# Mutating a minibinder against a Micromonospora NIPSNAP family protein

The target is a NIPSNAP family containing protein from Micromonospora, or possibly one domain of it.

Target sequence: MRTVQIRTYSVRKGRLDEWVQAWRTLVVPLRREFGFEVHGSWVDRERDAHVWVISYDGDQSFEEANAAYWASPQRKQLGLDPGEFLVGEEVRTVEQVL

Starting binder sequence: MEELVEKYKAMSEAELEAVLKEVAPAYKRARRRALREGAKGEVGEELARLSLLKEAMRLAAKEAGLDKNSLVWKYFFPI

The predicted pose of the binder on its target:
Amino acid sequence: MRTVQIRTYSVRKGRLDEWVQAWRTLVVPLRREFGFEVHGSWVDRERDAHVWVISYDGDQSFEEANAAYWASPQRKQLGLDPGEFLVGEEVRTVEQVL
Amino acid sequence: MEELVEKYKAMSEAELEAVLKEVAPAYKRARRRALREGAKGEVGEELARLSLLKEAMRLAAKEAGLDKNSLVWKYFFPI
């Protein structure tokens, strides 16, 4: 069963491009290594928001796959501190209709 | 802030996760409410209090090592 999430981050003023570059370089490859799909990513510059869509469609549930990702040495050693960039986040589980 | 940071640094991973499971959802709700209603009065005070707890846990985890740092990220900065 495929689980799809829309993730929206509120980014500190002036840090949006730096955040997106770091996320694109460090987070995306690691998520893909763990079997997640990254479907797209967008920015809303008026609101300093970064939006992306992630899914998982493997033998495990999304929750189990996500737990493996967070427990991994690679994730723990990721050289990005999101607290320096993000002030808020929202995760929505959604159903694809197109 | 220093007292909160030391408090969270002294916690085990299990103790810290129990606090995170309570505080992170509360912070998200407080932030959403403040964006909707404005950050005045009780709404602003609650957001400020939870923001202080969030920052204290982040700083404590940074000093405590990779496992605790990853744990705080999981709840406040899910990337």

All structures and binding effects here come from computation rather than measurement.

## Ile79 to Thr

Is mutating binder Ile79 to Thr predicted to improve binding, or is it a liability?

Prediction: It improves binding. At the binder's C-terminus, Ile79 rests against target Tyr9, Trp19, Val27 and Pro82, while its backbone hydrogen-bonds to target Arg31 and Tyr69. Threonine gives up Val27 and Pro82 but adds a hydrogen bond to target Arg75, suggesting that a small, partly polar side chain suits this pocket. Binder Ser70 and Trp73 also gain hydrogen bonds, to the target's Trp70 backbone and Asp81 respectively. This mutant becomes the reference, the design on which further mutations are made and judged.

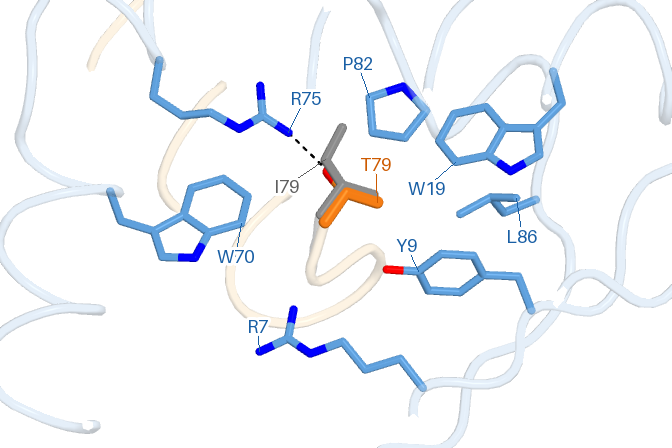
Binder Ile79 (gray) to Thr (orange), with target residues including Tyr9, Trp19 and Arg75 in blue. In every panel, a dashed line is a polar contact in that particular model; the text goes by what most predictions agree on, which may be fewer bonds.

## Arg31 to Pro and Asp67 to Glu

I need predicted binding at least as good as the reference's. Does Arg31 to Pro with Asp67 to Glu clear that bar?

Prediction: No, it falls short. In binder helix 2, Arg31 hydrogen-bonds to target Ser10 and lies against Val87 and Gly88. Proline loses these contacts and may distort the helix. In helix 4, Glu67 keeps the salt bridge to target Lys76, so proline is the likelier cause, though this pair cannot establish that.

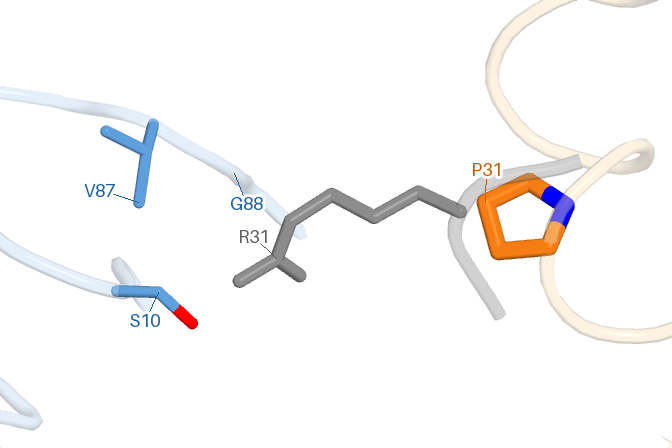
Arg31 to Pro, with target Ser10, Val87 and Gly88.

## Lys74 to Tyr and Phe77 to Tyr

Which label fits Lys74 to Tyr with Phe77 to Tyr: beneficial, detrimental or neutral?

Prediction: Strongly detrimental. In the reference, Lys74 in helix 4 leans on target Trp70, and Phe77 in the terminal loop covers target Pro82, Gly83 and Leu86. The mutant cannot be placed reliably on the target. An added hydroxyl may suit that nonpolar patch poorly, but either mutation could be responsible.

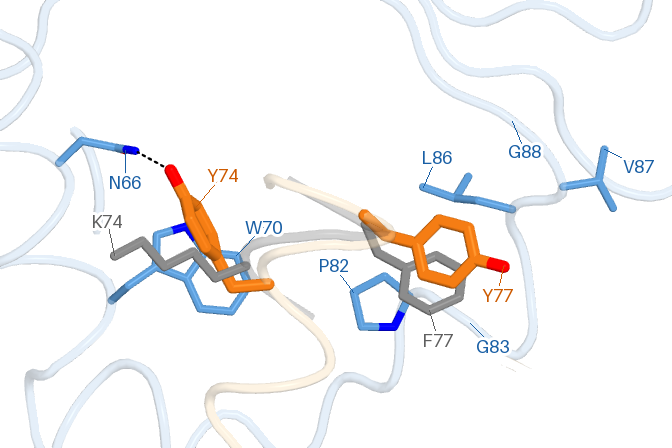
Lys74 to Tyr and Phe77 to Tyr, with target Trp70, Pro82, Gly83 and Leu86.

## Arg32 to Thr and Phe76 to Tyr

Would Arg32 to Thr with Phe76 to Tyr make a stronger or a weaker predicted binder?

Prediction: Weaker, it seems. Threonine in helix 2 cannot replace Arg32's salt bridge to target Glu90. Position 76, in helix 4, only grazes target Glu89 with either ring. The binder also loses hydrogen bonds to target Ser10 and Arg7, and contact with Leu86. This pair does not separate the mutations' effects.

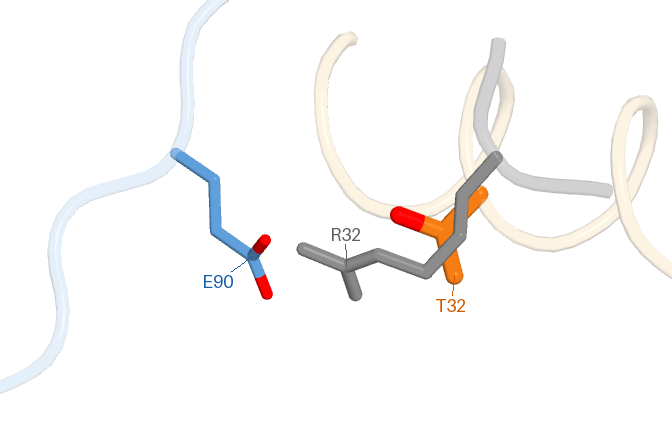
Arg32 to Thr, with target Glu90.

## Phe76 to Tyr

Is Phe76 to Tyr alone expected to improve binding, or is it a liability?

Prediction: It's a liability. Contact with target Glu89 stays marginal, yet binder Arg32 loses its salt bridge to target Glu90. The hydroxyl may act indirectly, by shifting how the binder's helices sit. This mutation could therefore account for the previous result, leaving the effect of Thr32 unknown.

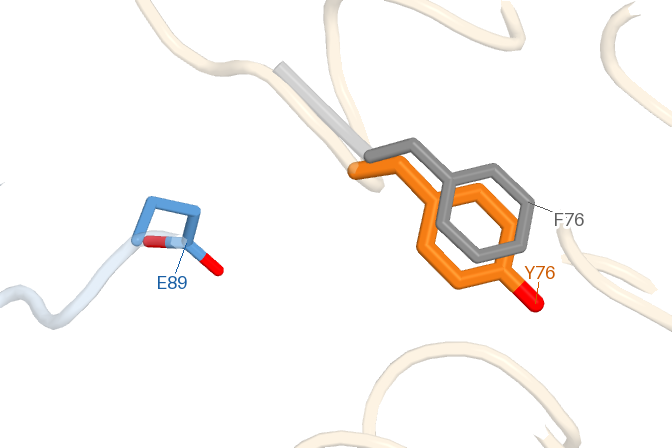
Phe76 to Tyr, with target Glu89.

## Arg32 to His and Phe77 to Asn

Does Arg32 to His with Phe77 to Asn at least match the reference?

Prediction: No, it falls far short. No dependable complex emerges. Histidine, usually uncharged, is a poor substitute for arginine opposite target Glu90, and asparagine lacks the broad nonpolar face that Phe77 offers target Pro82, Gly83 and Leu86. Either loss, or both, may matter.

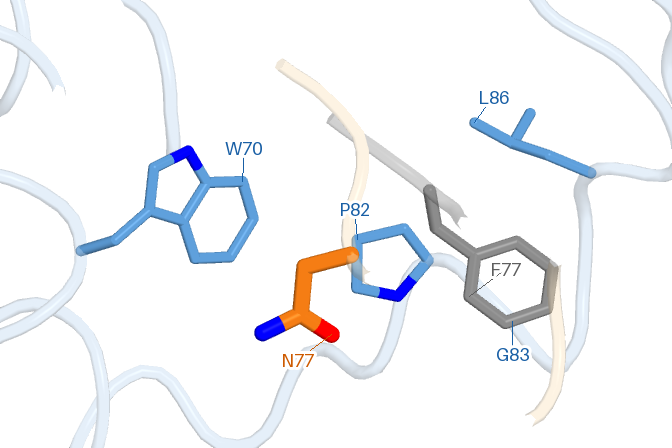
Phe77 to Asn, with target Trp70, Pro82, Gly83 and Leu86.

## Lys62 to Met

Is Lys62 to Met beneficial, detrimental or neutral?

Prediction: Severely detrimental. Lys62, in binder helix 3, forms salt bridges with target Asp81 and Glu84. Methionine is similarly long and flexible but uncharged, and the mutant's position on the target becomes uncertain. The positive charge facing this acidic pair appears to be important.

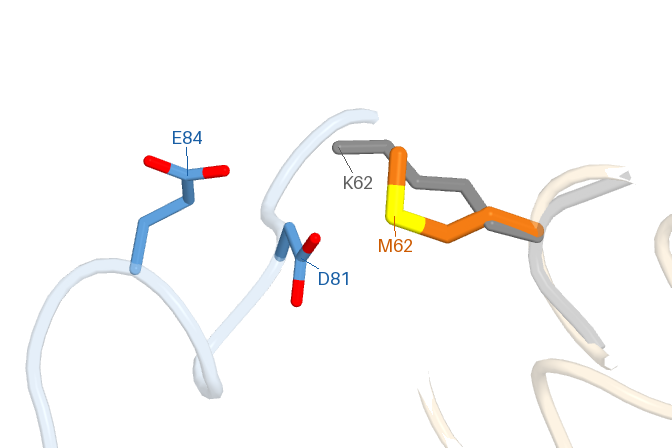
Lys62 to Met, overlaid on the earlier design's pose, with target Asp81 and Glu84.

## Phe76 to Val and Phe77 to Gly

Would Phe76 to Val with Phe77 to Gly strengthen or weaken modelled binding?

Prediction: It seems to weaken it greatly, leaving no trustworthy bound structure. Glycine removes the ring covering target Pro82, Gly83 and Leu86 and may loosen the loop. Valine, a relatively poor helix former, replaces a residue that hardly reaches the target. Their contributions cannot be separated here.

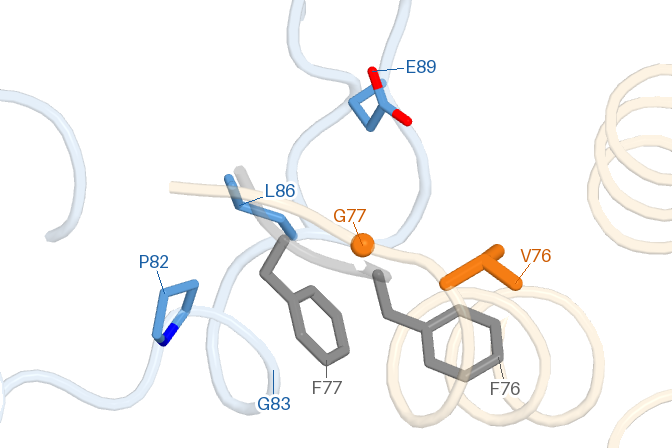
Phe76 to Val and Phe77 to Gly, with target Pro82, Gly83, Leu86 and Glu89.

## Arg58 to Tyr

Does Arg58 to Tyr improve computed binding, or is it a liability?

Prediction: It improves binding. Arg58, in binder helix 3, forms salt bridges with target Asp81 and Glu84. Tyrosine instead hydrogen-bonds to Asp81 and lies against Asp81 and Gly83. Since binder Lys62 already pairs with both acids, a ring that can hydrogen-bond may be worth more than another charge. The reference now carries Tyr58 and Thr79.

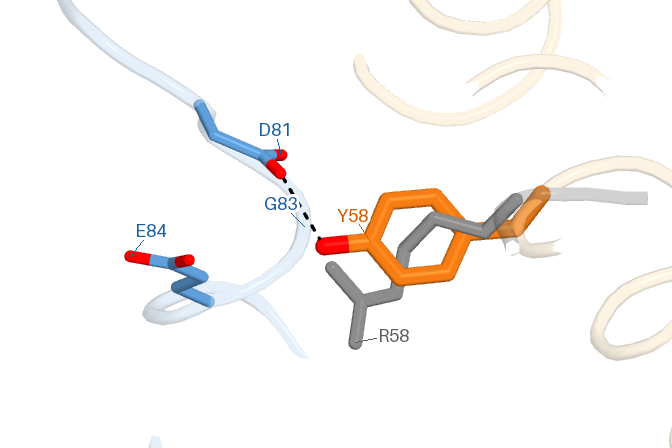
Arg58 to Tyr, with target Asp81, Gly83 and Glu84.

## Lys74 to Leu

I need a design at least as good as the reference. Does Lys74 to Leu qualify?

Prediction: Yes, it roughly matches it. Both side chains rest against target Trp70, suggesting that this contact uses lysine's hydrocarbon stem more than its charge. With no clear gain, the reference keeps Lys74.

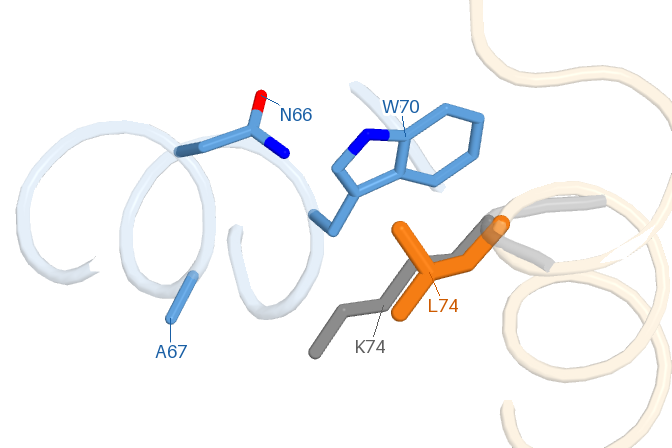
Lys74 to Leu, with target Asn66, Ala67 and Trp70.

## Thr79 to Trp

Which label fits Thr79 to Trp: beneficial, detrimental or neutral?

Prediction: Highly detrimental. Threonine fits against target Tyr9 and Trp19 and hydrogen-bonds to Arg75, whereas the tryptophan mutant has no convincing binding arrangement. Its indole is probably too bulky for this pocket.

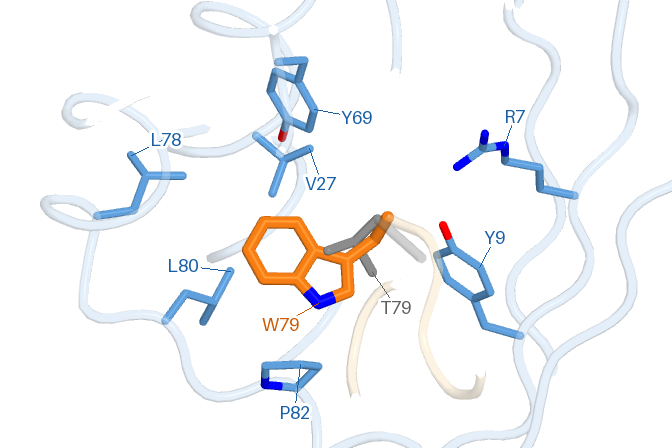
Thr79 to Trp, with target Tyr9, Val27, Tyr69 and Pro82.

## Lys74 to Leu and Thr79 to Phe

Would Lys74 to Leu with Thr79 to Phe give a stronger or a weaker predicted binder?

Prediction: Much weaker, it seems. Leu74 still meets target Trp70 and is neutral alone, which points to Phe79. Its ring reaches target Trp19, Val27, Trp70, Leu78, Leu80 and Pro82, but the hydrogen bonds to target Arg31 and Arg75 vanish. Binder Pro78 also loses its backbone bond to target Arg7, and binder Arg32 its salt bridge. Extra nonpolar contact apparently cannot repay these polar losses.

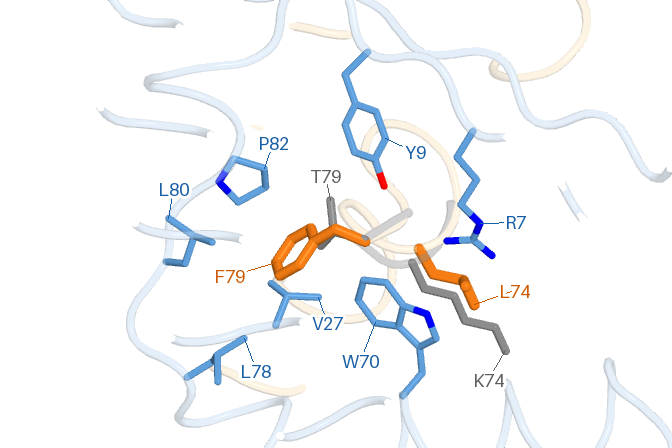
Lys74 to Leu and Thr79 to Phe, with target Val27, Trp70, Leu78, Leu80 and Pro82.

## Tyr58 to Ser and Leu66 to Gly

Is Tyr58 to Ser with Leu66 to Gly expected to improve binding, or is it a liability?

Prediction: It's a major liability. Serine loses tyrosine's hold on target Asp81 and Gly83, and glycine in helix 4 loses leucine's contact with target Lys76, although binder Asp67 now nestles against that lysine. Both mutations remove contact surface, so neither can be singled out.

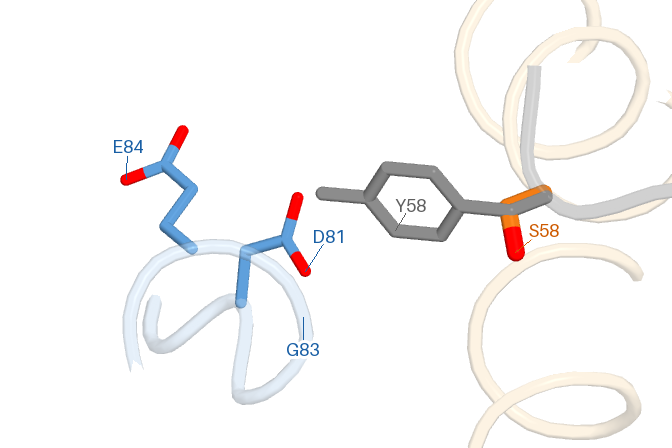
Tyr58 to Ser, with target Asp81, Gly83 and Glu84.

## Phe76 to Asp

Does Phe76 to Asp clear the bar set by the reference?

Prediction: No, it misses by a wide margin, and its placement on the target is unreliable. Phe76's faint contact with target Glu89 does not explain this. Aspartate might repel that glutamate, but uncharged tyrosine also does harm, so Phe76 may instead support the binder's own fold.

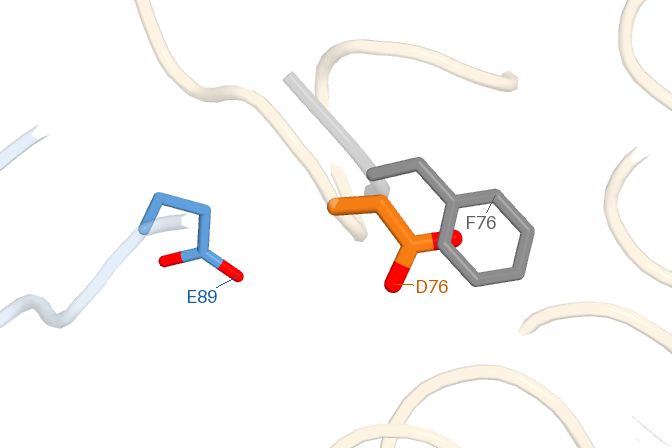
Phe76 to Asp, with target Glu89.

## Lys74 to Met

Is Lys74 to Met best called beneficial, detrimental or neutral?

Prediction: Neutral. Methionine maintains the contact with target Trp70, although binder Phe77 slips away from target Leu86. As with leucine, an aliphatic side chain seems sufficient. Lys74 stays in the reference.

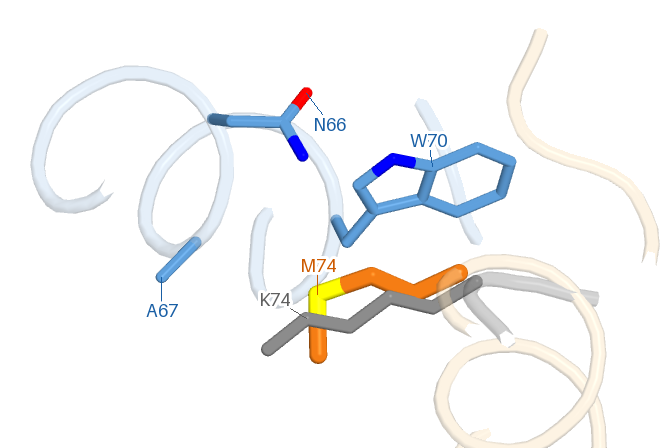
Lys74 to Met, with target Asn66, Ala67 and Trp70.

## Asp67 to Glu

Would Asp67 to Glu alone make modelled binding stronger or weaker?

Prediction: Neither; it seems equivalent. The longer acid keeps the salt bridge to target Lys76 and also lies against it, without clear benefit, so Asp67 stays. This supports proline as the cause of the earlier setback with Arg31 to Pro, though the reference has since changed.

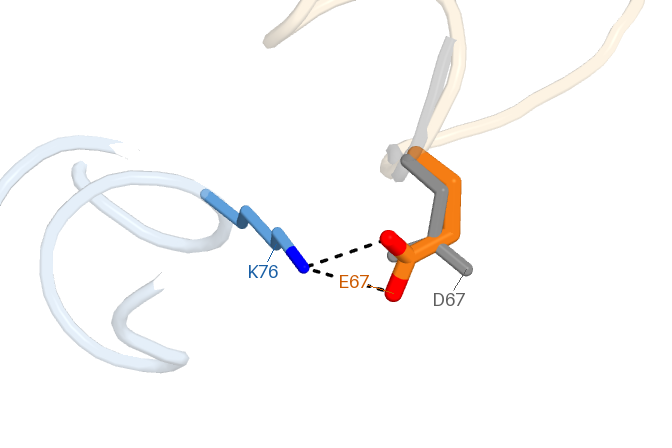
Asp67 to Glu, with target Lys76.

## Tyr27 to His and Trp73 to Gln

Does Tyr27 to His with Trp73 to Gln improve predicted binding, or is it a liability?

Prediction: It improves binding. In helix 2, either residue at position 27 only brushes target Val87. In helix 4, Gln73 retains tryptophan's contacts with target Trp70 and Pro82 but trades those with Asp81 for a hydrogen bond to Arg75. Elsewhere, binder Tyr58 gains a hydrogen bond to the target's Glu84 backbone, while binder Arg32 and Thr79 settle against target Glu90 and Pro82 respectively. Slimmer glutamine may allow a closer fit, but neither mutation is tested alone. Both enter the reference.

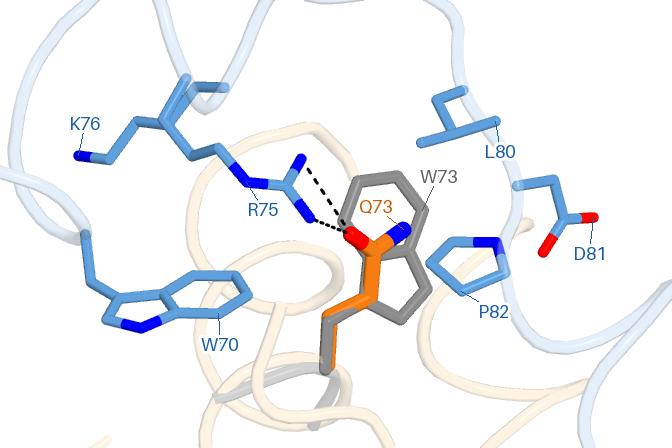
Trp73 to Gln, with target Trp70, Arg75, Asp81 and Pro82.

## Phe77 to Ile

Is the Phe77 to Ile mutant at least as good as the reference?

Prediction: No, it falls far short. Isoleucine still touches target Pro82 and Leu86 but misses Gly83. Binder Arg31 also loses target Ser10 and Gly88, and binder Lys28 loses target Glu90. Hydrophobicity alone seems insufficient, and the flat ring probably helps seat the binder.

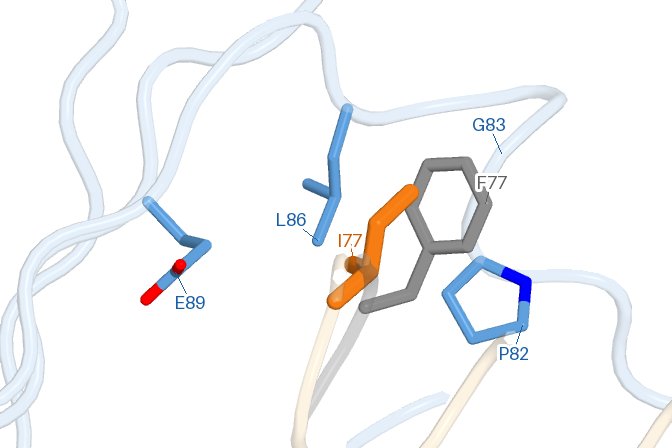
Phe77 to Ile, with target Pro82, Gly83, Leu86 and Glu89.

## What this target wants from a binder

The best design overall combines Tyr27 to His, Arg58 to Tyr, Trp73 to Gln and Ile79 to Thr. It is predicted to be far better than the start, with a confidently modelled interface.

Final sequence: MEELVEKYKAMSEAELEAVLKEVAPAHKRARRRALREGAKGEVGEELARLSLLKEAMYLAAKEAGLDKNSLVQKYFFPT

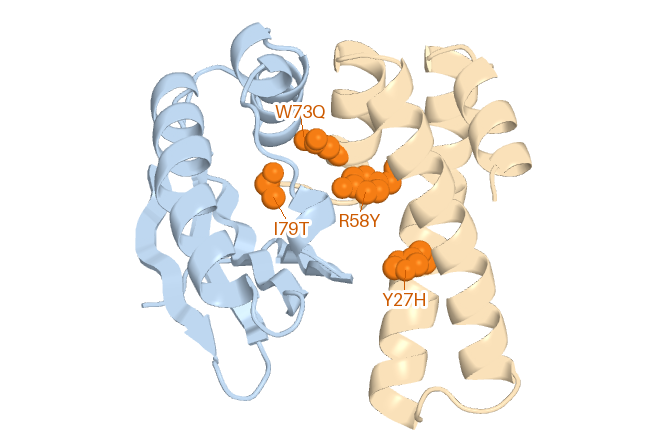
The final complex, with the target pale blue, the binder pale orange and side chains that differ from the start as orange spheres.

The predictions favor a binder tail with phenylalanine at 77, covering target Pro82, Gly83 and Leu86, and a small hydrogen-bonding residue such as threonine at 79. The backbone of binder residues 78 and 79 anchors this tail to target Arg7, Tyr9, Arg31 and Tyr69. Opposite target Asp81 and Glu84, they favor a positive charge at binder position 62 and tyrosine at 58. Binder Gln73 and His27 are favored as a pair.

In the favored design, binder Lys28 and Arg32 supply positive charges for target Glu89 and Glu90, binder Arg31 hydrogen-bonds to target Ser10, and binder Leu66 rests against target Lys76. Binder position 67 accepts either acid, and 74 accepts lysine, leucine or methionine.

The predictions argue against large aromatics at 79, removing the charge at 62, replacing Phe77 and, probably, proline at 31. They also favor keeping Phe76, even though it scarcely meets the target.